Mutating a nanobody against a Sporocytophaga STAS/SEC14 domain protein

The target is a STAS/SEC14 domain-containing protein from Sporocytophaga: MDTRPVYDIFYNPDLNVVVMNWYGYSTSRQLKSGSEKMLATLVEHKANKVLANIKDMILISTEDQNWIEHSFIPRSSEKGFKAIAIVKPTSYFNRVAIENIATKVENRDLVQIKIFDHEEEAIAWLKEVEIEKT

The starting nanobody, numbered sequentially rather than by an antibody scheme, is: EVQLAESGGGLVEPGGSLRLSCAASGRVFSIPLFGWGRQAPGKQRELVATITEGGIKAYVDSVKGRFTISRDNAKNTVYLQMNSLKPEDTAVYYCNAIIMITDNFQSDSWGQGTQVTVSS

Here is the predicted structure of the unmutated complex.
């Protein structure tokens, strides 16, 4: 029986990205809290890119998926959130949820999203992805 | 801190039914998520059904329409009704609970497991 955080979010100055680590199950309150911390950290450090490690995350509810797509992504994109690399969840439930969110967000051209099996591949992509200025 | 006790496993013929139960005991603040996992011989344990405190259910495709998860929040008990059982459902079934510790900390507990065997 192990105790662990629901999320751990910080700025990585060597990569100039915000790192999000998510574990287990998040209530809607916790998901929103972590999302807001990511955005605040991104704004504070004038970063545009996020590394999300969610391989240990179990479930994102349909209601929370809708909040991410319709509320959080548009608002955060306006504040500089432009690219996210996602290290793929091992849970069947979250793989489907993440793929659904990514498809819907890519269709709106707000944030570049790519999903990876391994962290090293995600980091490599983040170093090379170009942020479109408008 | 929290103990999970499964019951209801056994041997059943194909097409048969079993009902699993799992009671959480000990000092529990809240259990935002219950689940059932299973581990077939030679495979990793995987969650197959989950239910939130508010009653939102999720299933893997291989059990949809055959298995029903439910919970009784007053008893801190989760159930799995397994119908139309197939030999492929043979596994040790484990109860899972996510217990809220603080606003940002959780504990992930698993029971000892109960054997379900569907004869071929």
């Amino acid at each position: 029986m192990d105790t662990r955080p629901v999320y751990d979010i910080f700025y990585n100055p060597d990569l100039n990205v915000v790192v999000m680590n998510w574990y287990g199950y998040s209530t809607s309150r916790q998901l929103k809290s972590g999302s807001e911390k990511m955005l605040a950290t991104l704004v504070e450090h004038k970063a545009n890119k996020v590394l999300a490690n969610i391989k240990d995350m179990i479930l994102i509810s349909t209601e929370d998926q809708n909040w991410i797509e319709h509320s959080f992504i548009p608002r955060s994109s306006e504040k500089g959130f432009k690219a996210i690399a996602i290290v793929k969840p091992t849970s069947y439930f979250n793989r489907v949820a993440i793929e659904n969110i990514a498809t819907k967000v890519e269709n709106r051209d707000l944030v570049q999203i790519k999903i990876f099996d391994h962290e090293e591949e995600a980091i490599a992509w983040l170093k090379e992805v170009e942020i479109e200025k408008t | 801190e929290v103990q999970l006790a499964e019951s209801g496993g056994g041997l059943v013929e194909p097409g048969g039914s079993l009902r699993l139960s799992c009671a959480a005991s000990g000092r529990v603040f809240s259990i935002p998520l219950f689940g059932w996992g299973r581990q077939a011989p030679g495979k990793q344990r995987e969650l197959v059904a989950t239910i939130t405190e508010g009653g939102i259910k999720a299933y893997v495709d291989s059990v949809k329409g055959r298995f029903t998860i439910s919970r009784d929040n007053a008893k801190n008990t989760v159930y799995l009704q397994m119908n139309s059982l197939k030999p492929e459902d043979t596994a040790v079934y484990y109860c899972n609970a996510i217990i809220m510790i603080t606003d940002n900390f959780q504990s992930d507990s698993w029971g000892q497991g109960t054997q379900v065997t569907v004869s071929s």

All structures and effects on binding described here are computed, not measured.

The first candidate mutates the nanobody's Leu33 to Phe in CDR1 and Phe105 to Glu in CDR3. Leu33 rests against target Tyr25, while Phe105 lies along target Thr3, Arg4 and Pro5. The pair ranks better than the start and becomes the current lead. Phe33 reaches target Ile58 as well as Tyr25, and Glu105 hydrogen-bonds to target Thr3. Either the broader packing or the new polar contact could be responsible.

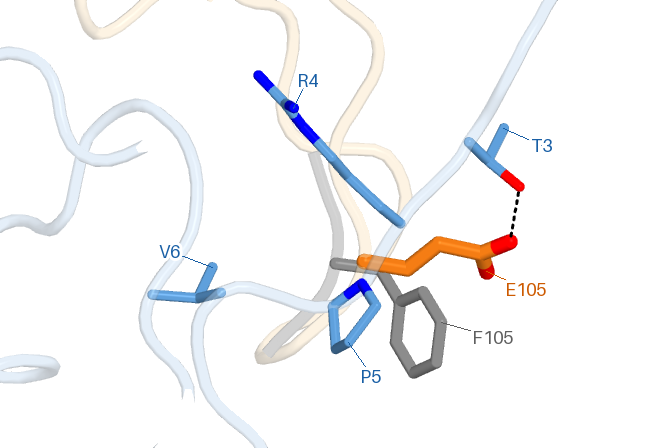
Phe105 to Glu, with the old side chain in gray, the new one in orange, and target Thr3, Arg4, Pro5 and Val6 in blue. In every panel, a dashed line is a polar contact in that particular model; the description keeps to bonds found in a majority of the models.

The next candidate changes Asp103 to Asn and Ser107 to Gly, both in CDR3. Asp103 forms a salt bridge with target Arg29 and bonds through its backbone to target Gln30, whereas Ser107 only grazes target Asp2 and Thr3. The modelled interaction gets weaker, and neither mutation is kept. The nanobody sits differently, with Asn103 bonded to target Thr3 and Gly107 lacking a stable partner. Losing the charge, loosening the loop with glycine, or both may underlie the shift.

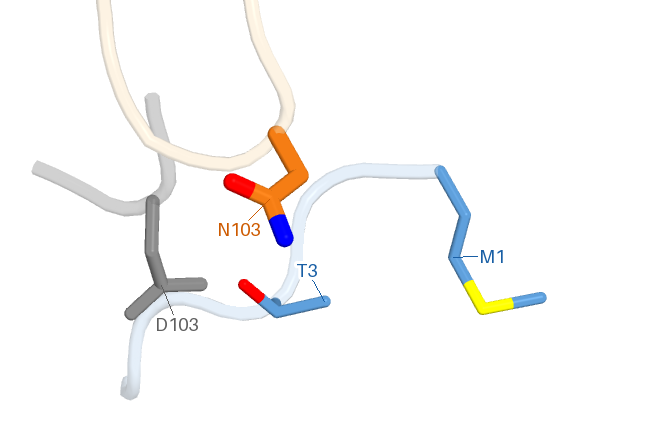
Asp103 to Asn beside target Met1 and Thr3, with the old binder superposed on the new pose.

In CDR1, Pro32, which contacts target Tyr25, is mutated to Thr. This design ranks better and takes over as the current lead. Thr32 still meets Tyr25, but CDR3 adjusts: Ile101 gains packing with target Met1 and Asn104 with target Tyr7, while Met100 leaves target Val6 and Asp103 loses its salt bridge. Removing proline's backbone constraint may let the loops settle more favorably.

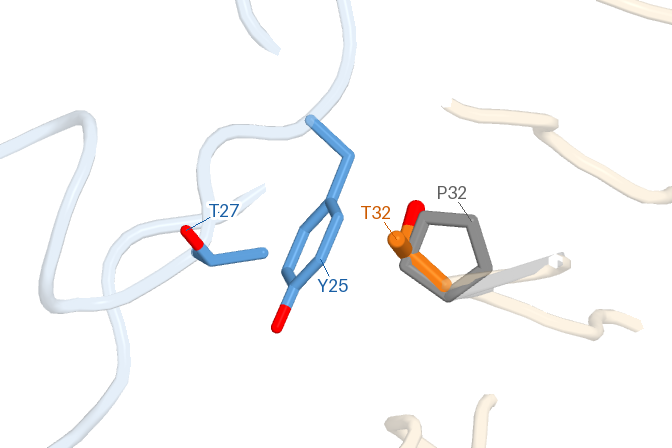
Pro32 to Thr, with target Tyr25 and Thr27.

Its neighbor Phe33, lying against target Tyr25 and Ile58, is then changed to His. The result ranks far worse, so Phe stays. His33 retains Tyr25 but loses Ile58, and the nanobody's Thr32 and Thr52 also come away from Tyr25. A smaller, more polar ring probably suits this hydrophobic patch poorly.

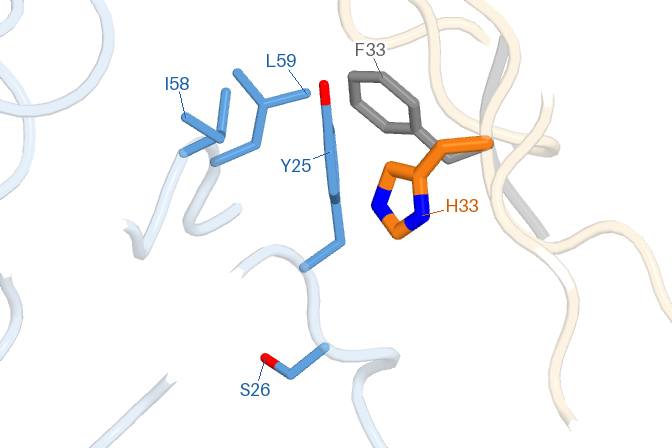
Phe33 to His, with target Tyr25, Ser26, Ile58 and Leu59.

Asn104 to Ile alters a CDR3 residue that pairs backbone to backbone with target Val6, while its side chain bonds to the main chain of target Val6 and Tyr7 and leans on Tyr7. The modelled interaction becomes much weaker, and the mutation is dropped. Only the backbone pairing survives at this position. Isoleucine has no amide to offer, so the lost side-chain hydrogen bonds are the likely cost.

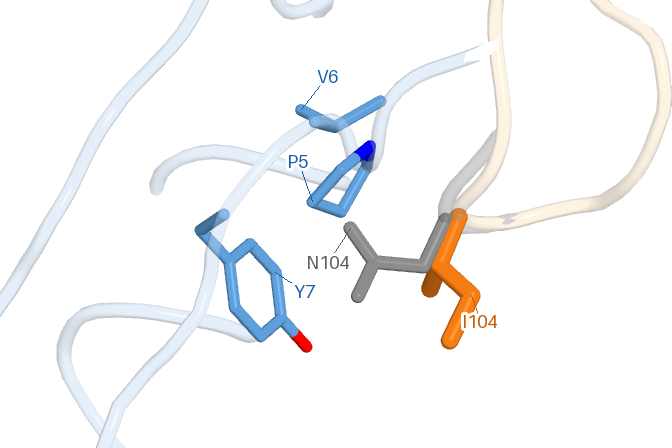
Asn104 to Ile, with target Pro5, Val6 and Tyr7.

Another candidate combines Thr50 to Pro in CDR2 with Ile101 to Val in CDR3, where the existing residues touch target Phe93 and Met1, respectively. It ranks about the same, leaving the current lead in place. Pro50 still meets Phe93, and Val101 lies against target Thr3 instead of Met1. Both replacements seem to supply comparable packing.

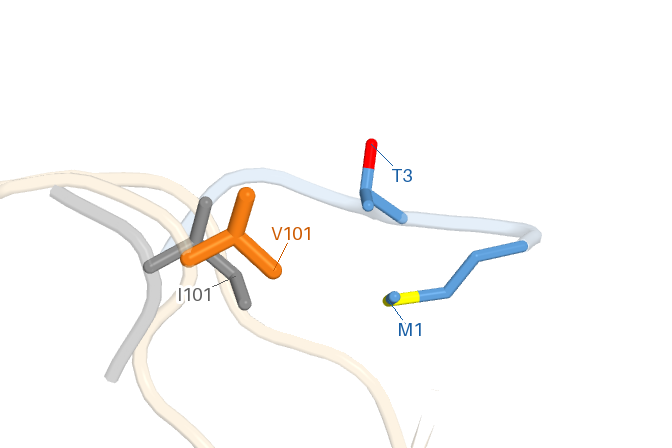
Ile101 to Val, with target Met1 and Thr3.

Thr52, a CDR2 residue resting on target Tyr25, is next mutated to Ile. The ranking is essentially unchanged, and Thr is retained. Ile52 touches the same tyrosine, suggesting that the threonine hydroxyl is dispensable. Added contacts from Met100 to target Tyr25 and from Asp103 to target Arg29 bring no evident net gain.

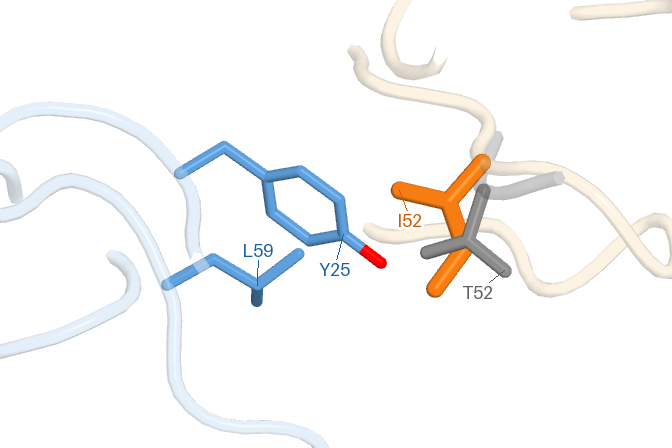
Thr52 to Ile, with target Tyr25 and Leu59.

Thr32 to Leu in CDR1 is tried together with Tyr59 to Arg in CDR2. Thr32 sits against target Tyr25, and Tyr59 just brushes target Tyr92 and Phe93. The candidate ranks far worse and is discarded. Its placement on the target is too uncertain for contacts to explain the loss, and neither mutation can be singled out.

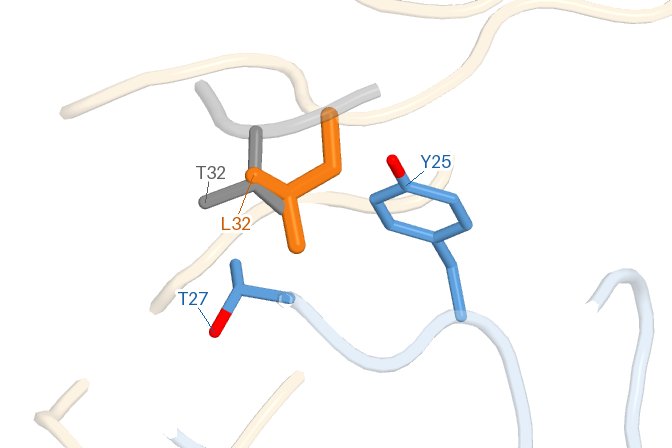
Thr32 to Leu, with target Tyr25 and Thr27.

In CDR3, Gln106 is changed to Tyr. The glutamine pairs its backbone with that of target Arg4, fits against target Arg4 and Val6, and hydrogen-bonds to the main chain of target Pro5, Tyr23 and Tyr25. The modelled interaction gets far weaker, and Gln remains. No reliable arrangement of the complex emerges, but a bulky ring plausibly cannot replace an amide that links separate stretches of target backbone.

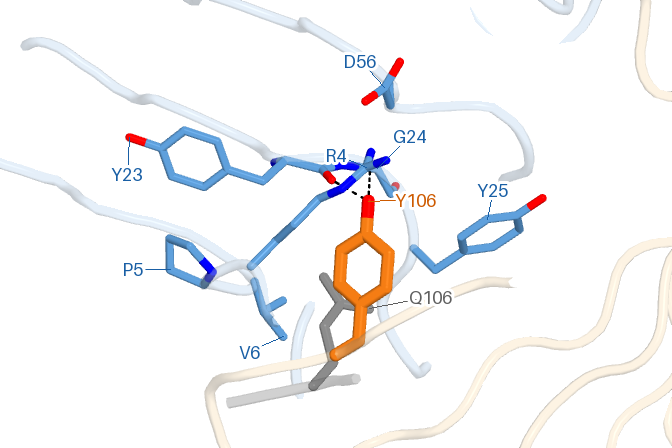
Gln106 to Tyr, with target Arg4, Pro5, Val6, Tyr23, Gly24, Tyr25 and Asp56.

The following candidate carries Ile56 to Thr in CDR2 and Asp103 to Glu in CDR3. Ile56 has no lasting contact with the target, and Asp103 now has only its backbone bond to target Gln30. The combination ranks better and is adopted as the current lead. Glu103 keeps that bond and restores the salt bridge to target Arg29, while Thr56 stays unengaged. Glutamate's longer reach is a reasonable explanation, although the mutations are not tested separately.

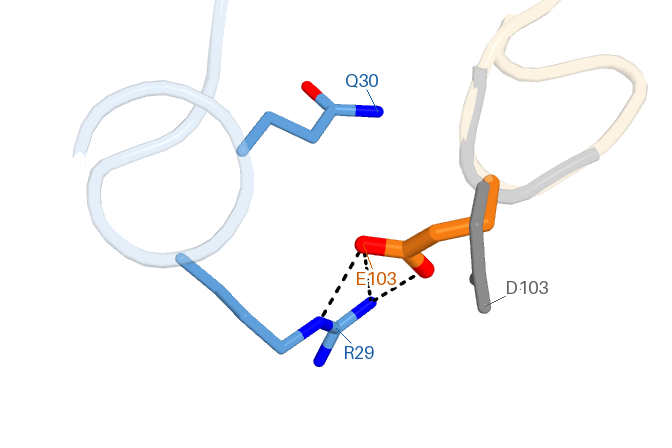
Asp103 to Glu, with target Arg29 and Gln30.

Gly54 to Asp in CDR2 comes with Asp108 to Arg in CDR3. Gly54 makes no consistent target contact, whereas Asp108 forms a salt bridge with target Arg4. This pair ranks worse and is set aside. Asp54 finds no partner, and Arg108 trades the salt bridge for contact with target Ile58. The lost charge pairing is the likelier cause, though this candidate alone cannot establish that.

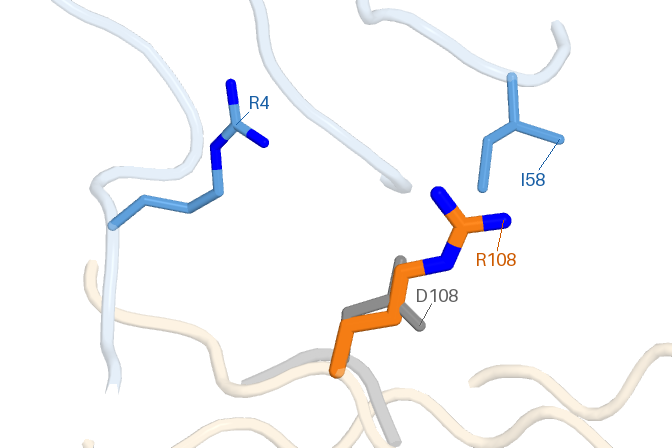
Asp108 to Arg, with target Arg4 and Ile58.

Asn104 to Ser returns to the side chain that bonds to the backbone of target Val6 and Tyr7. A far weaker modelled interaction results, and Asn is kept. Like isoleucine, serine preserves only the backbone pairing with Val6; Glu105 also loses its hydrogen bond to target Thr3. Polarity alone appears insufficient without the length and geometry of asparagine's amide.

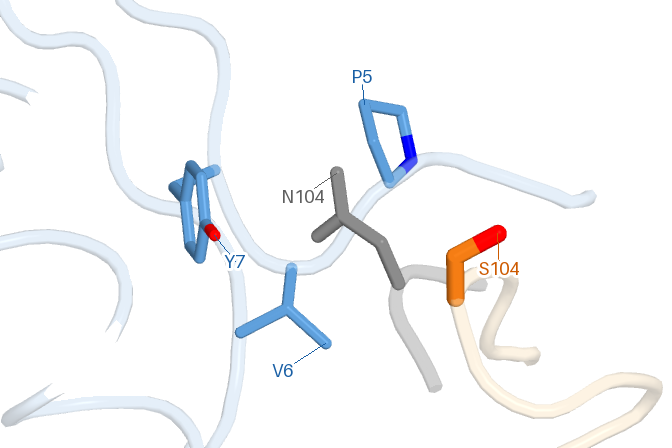
Asn104 to Ser, with target Pro5, Val6 and Tyr7.

Asp108 to Arg is now made by itself, again replacing the salt-bridge partner of target Arg4. It ranks worse and is not carried forward. Arg108 touches target Ile58 but brings a positive charge close to Arg4, and extra packing by the nanobody's Met100 does not compensate. This mutation is thus enough to cause a decline, probably by turning attraction into repulsion.

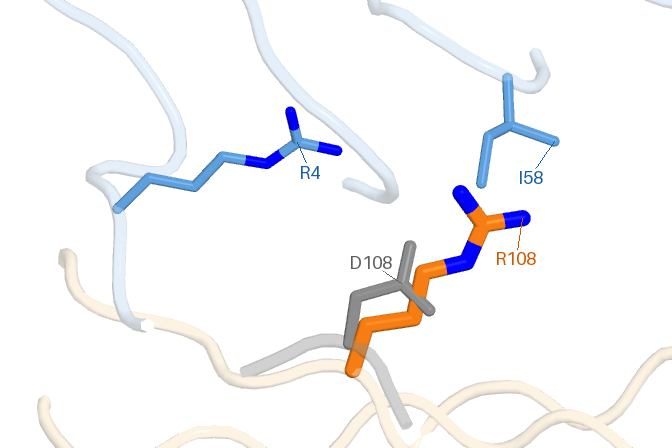
Asp108 to Arg, shown beside target Arg4 and Ile58.

The same Asp108, paired with target Arg4, is then mutated to Trp. The design ranks far worse, and the current lead stands. Trp108 spreads over target Arg4, Gly24 and Ile58 and makes a backbone bond with target Asp2. However, the salt bridge disappears, as do the hydrogen bonds from Glu105 to target Thr3 and from Ser107 to target Asp2. The large ring seems to disturb its neighbors in addition to removing the charge.

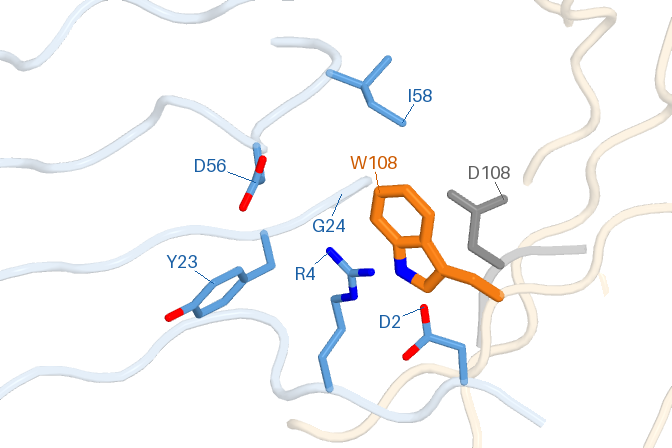
Asp108 to Trp, with target Asp2, Arg4, Tyr23, Gly24, Asp56 and Ile58.

Val28 to Thr changes a CDR1 residue with no persistent target contact. The modelled interaction stays much as it was, and Val is retained. Thr28 does not engage the target either, which probably explains why a similarly shaped but more polar side chain is tolerated.

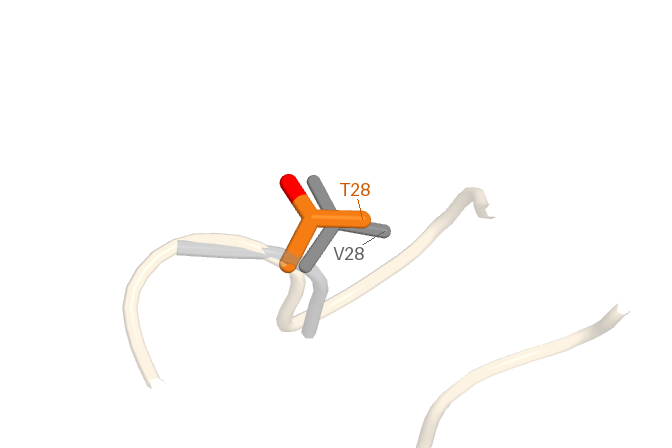
Val28 to Thr, with no target residue near enough to be drawn.

Lys57 to Thr in CDR2 is combined with Asp108 to Arg. Lys57 has no regular partner on the target, while Asp108 pairs with target Arg4. The candidate ranks worse and is not adopted. Thr57 gains no stable contact, and Arg108 again sits near the like charge of Arg4, consistent with the penalty seen for that mutation alone.

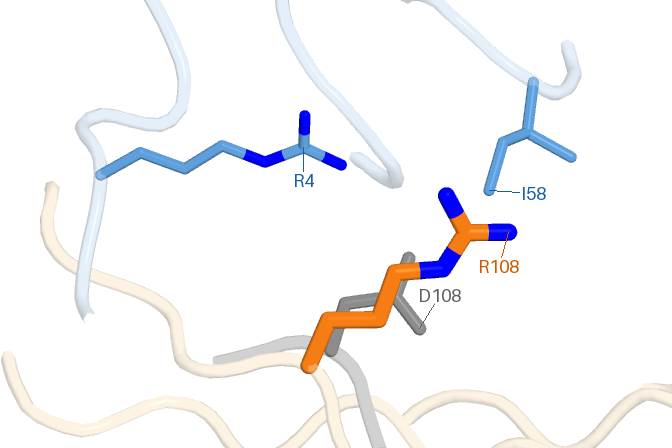
Asp108 to Arg, drawn with target Arg4 and Ile58.

The best design overall ranks far better than the start and carries Pro32 to Thr, Leu33 to Phe, Ile56 to Thr, Asp103 to Glu and Phe105 to Glu: EVQLAESGGGLVEPGGSLRLSCAASGRVFSITFFGWGRQAPGKQRELVATITEGGTKAYVDSVKGRFTISRDNAKNTVYLQMNSLKPEDTAVYYCNAIIMITENEQSDSWGQGTQVTVSS

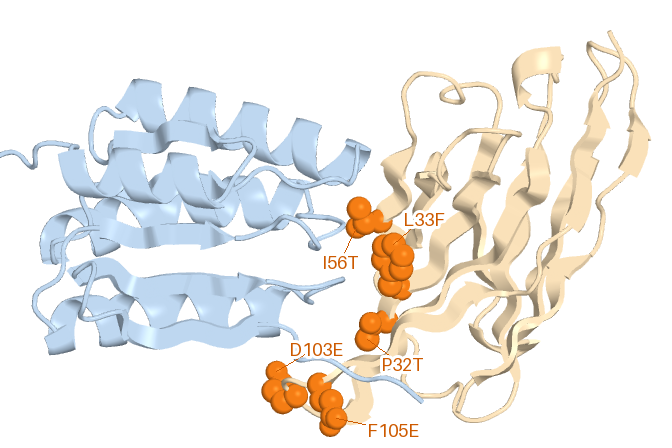
The whole final complex, with the target in pale blue, the nanobody in pale orange and the side chains that differ from the start as orange spheres.

Against this target, the predictions favor a polar CDR3 running along the N-terminal segment, with the amides of Asn104 and Gln106 bonding to target backbone. They also favor an acidic side chain at binder position 108, facing target Arg4. Glu103 opposite target Arg29 and Glu105 beside target Thr3 fit this polar pattern, although each arrives with a second mutation.

The rest of the modelled interface relies mainly on packing. The predictions favor a nonpolar aromatic ring at binder position 33, spanning target Tyr25 and Ile58, with Thr rather than Pro at position 32. The nanobody's Leu47, Thr50, Ala58 and Val60 cover target Phe93, and its positions 28, 50, 52 and 101 tolerate the replacements tried without benefit. The changes to avoid, by these predictions, are replacing the amides at 104 and 106, putting a polar ring at 33, and placing positive charge or bulk at 108, even where that adds packing.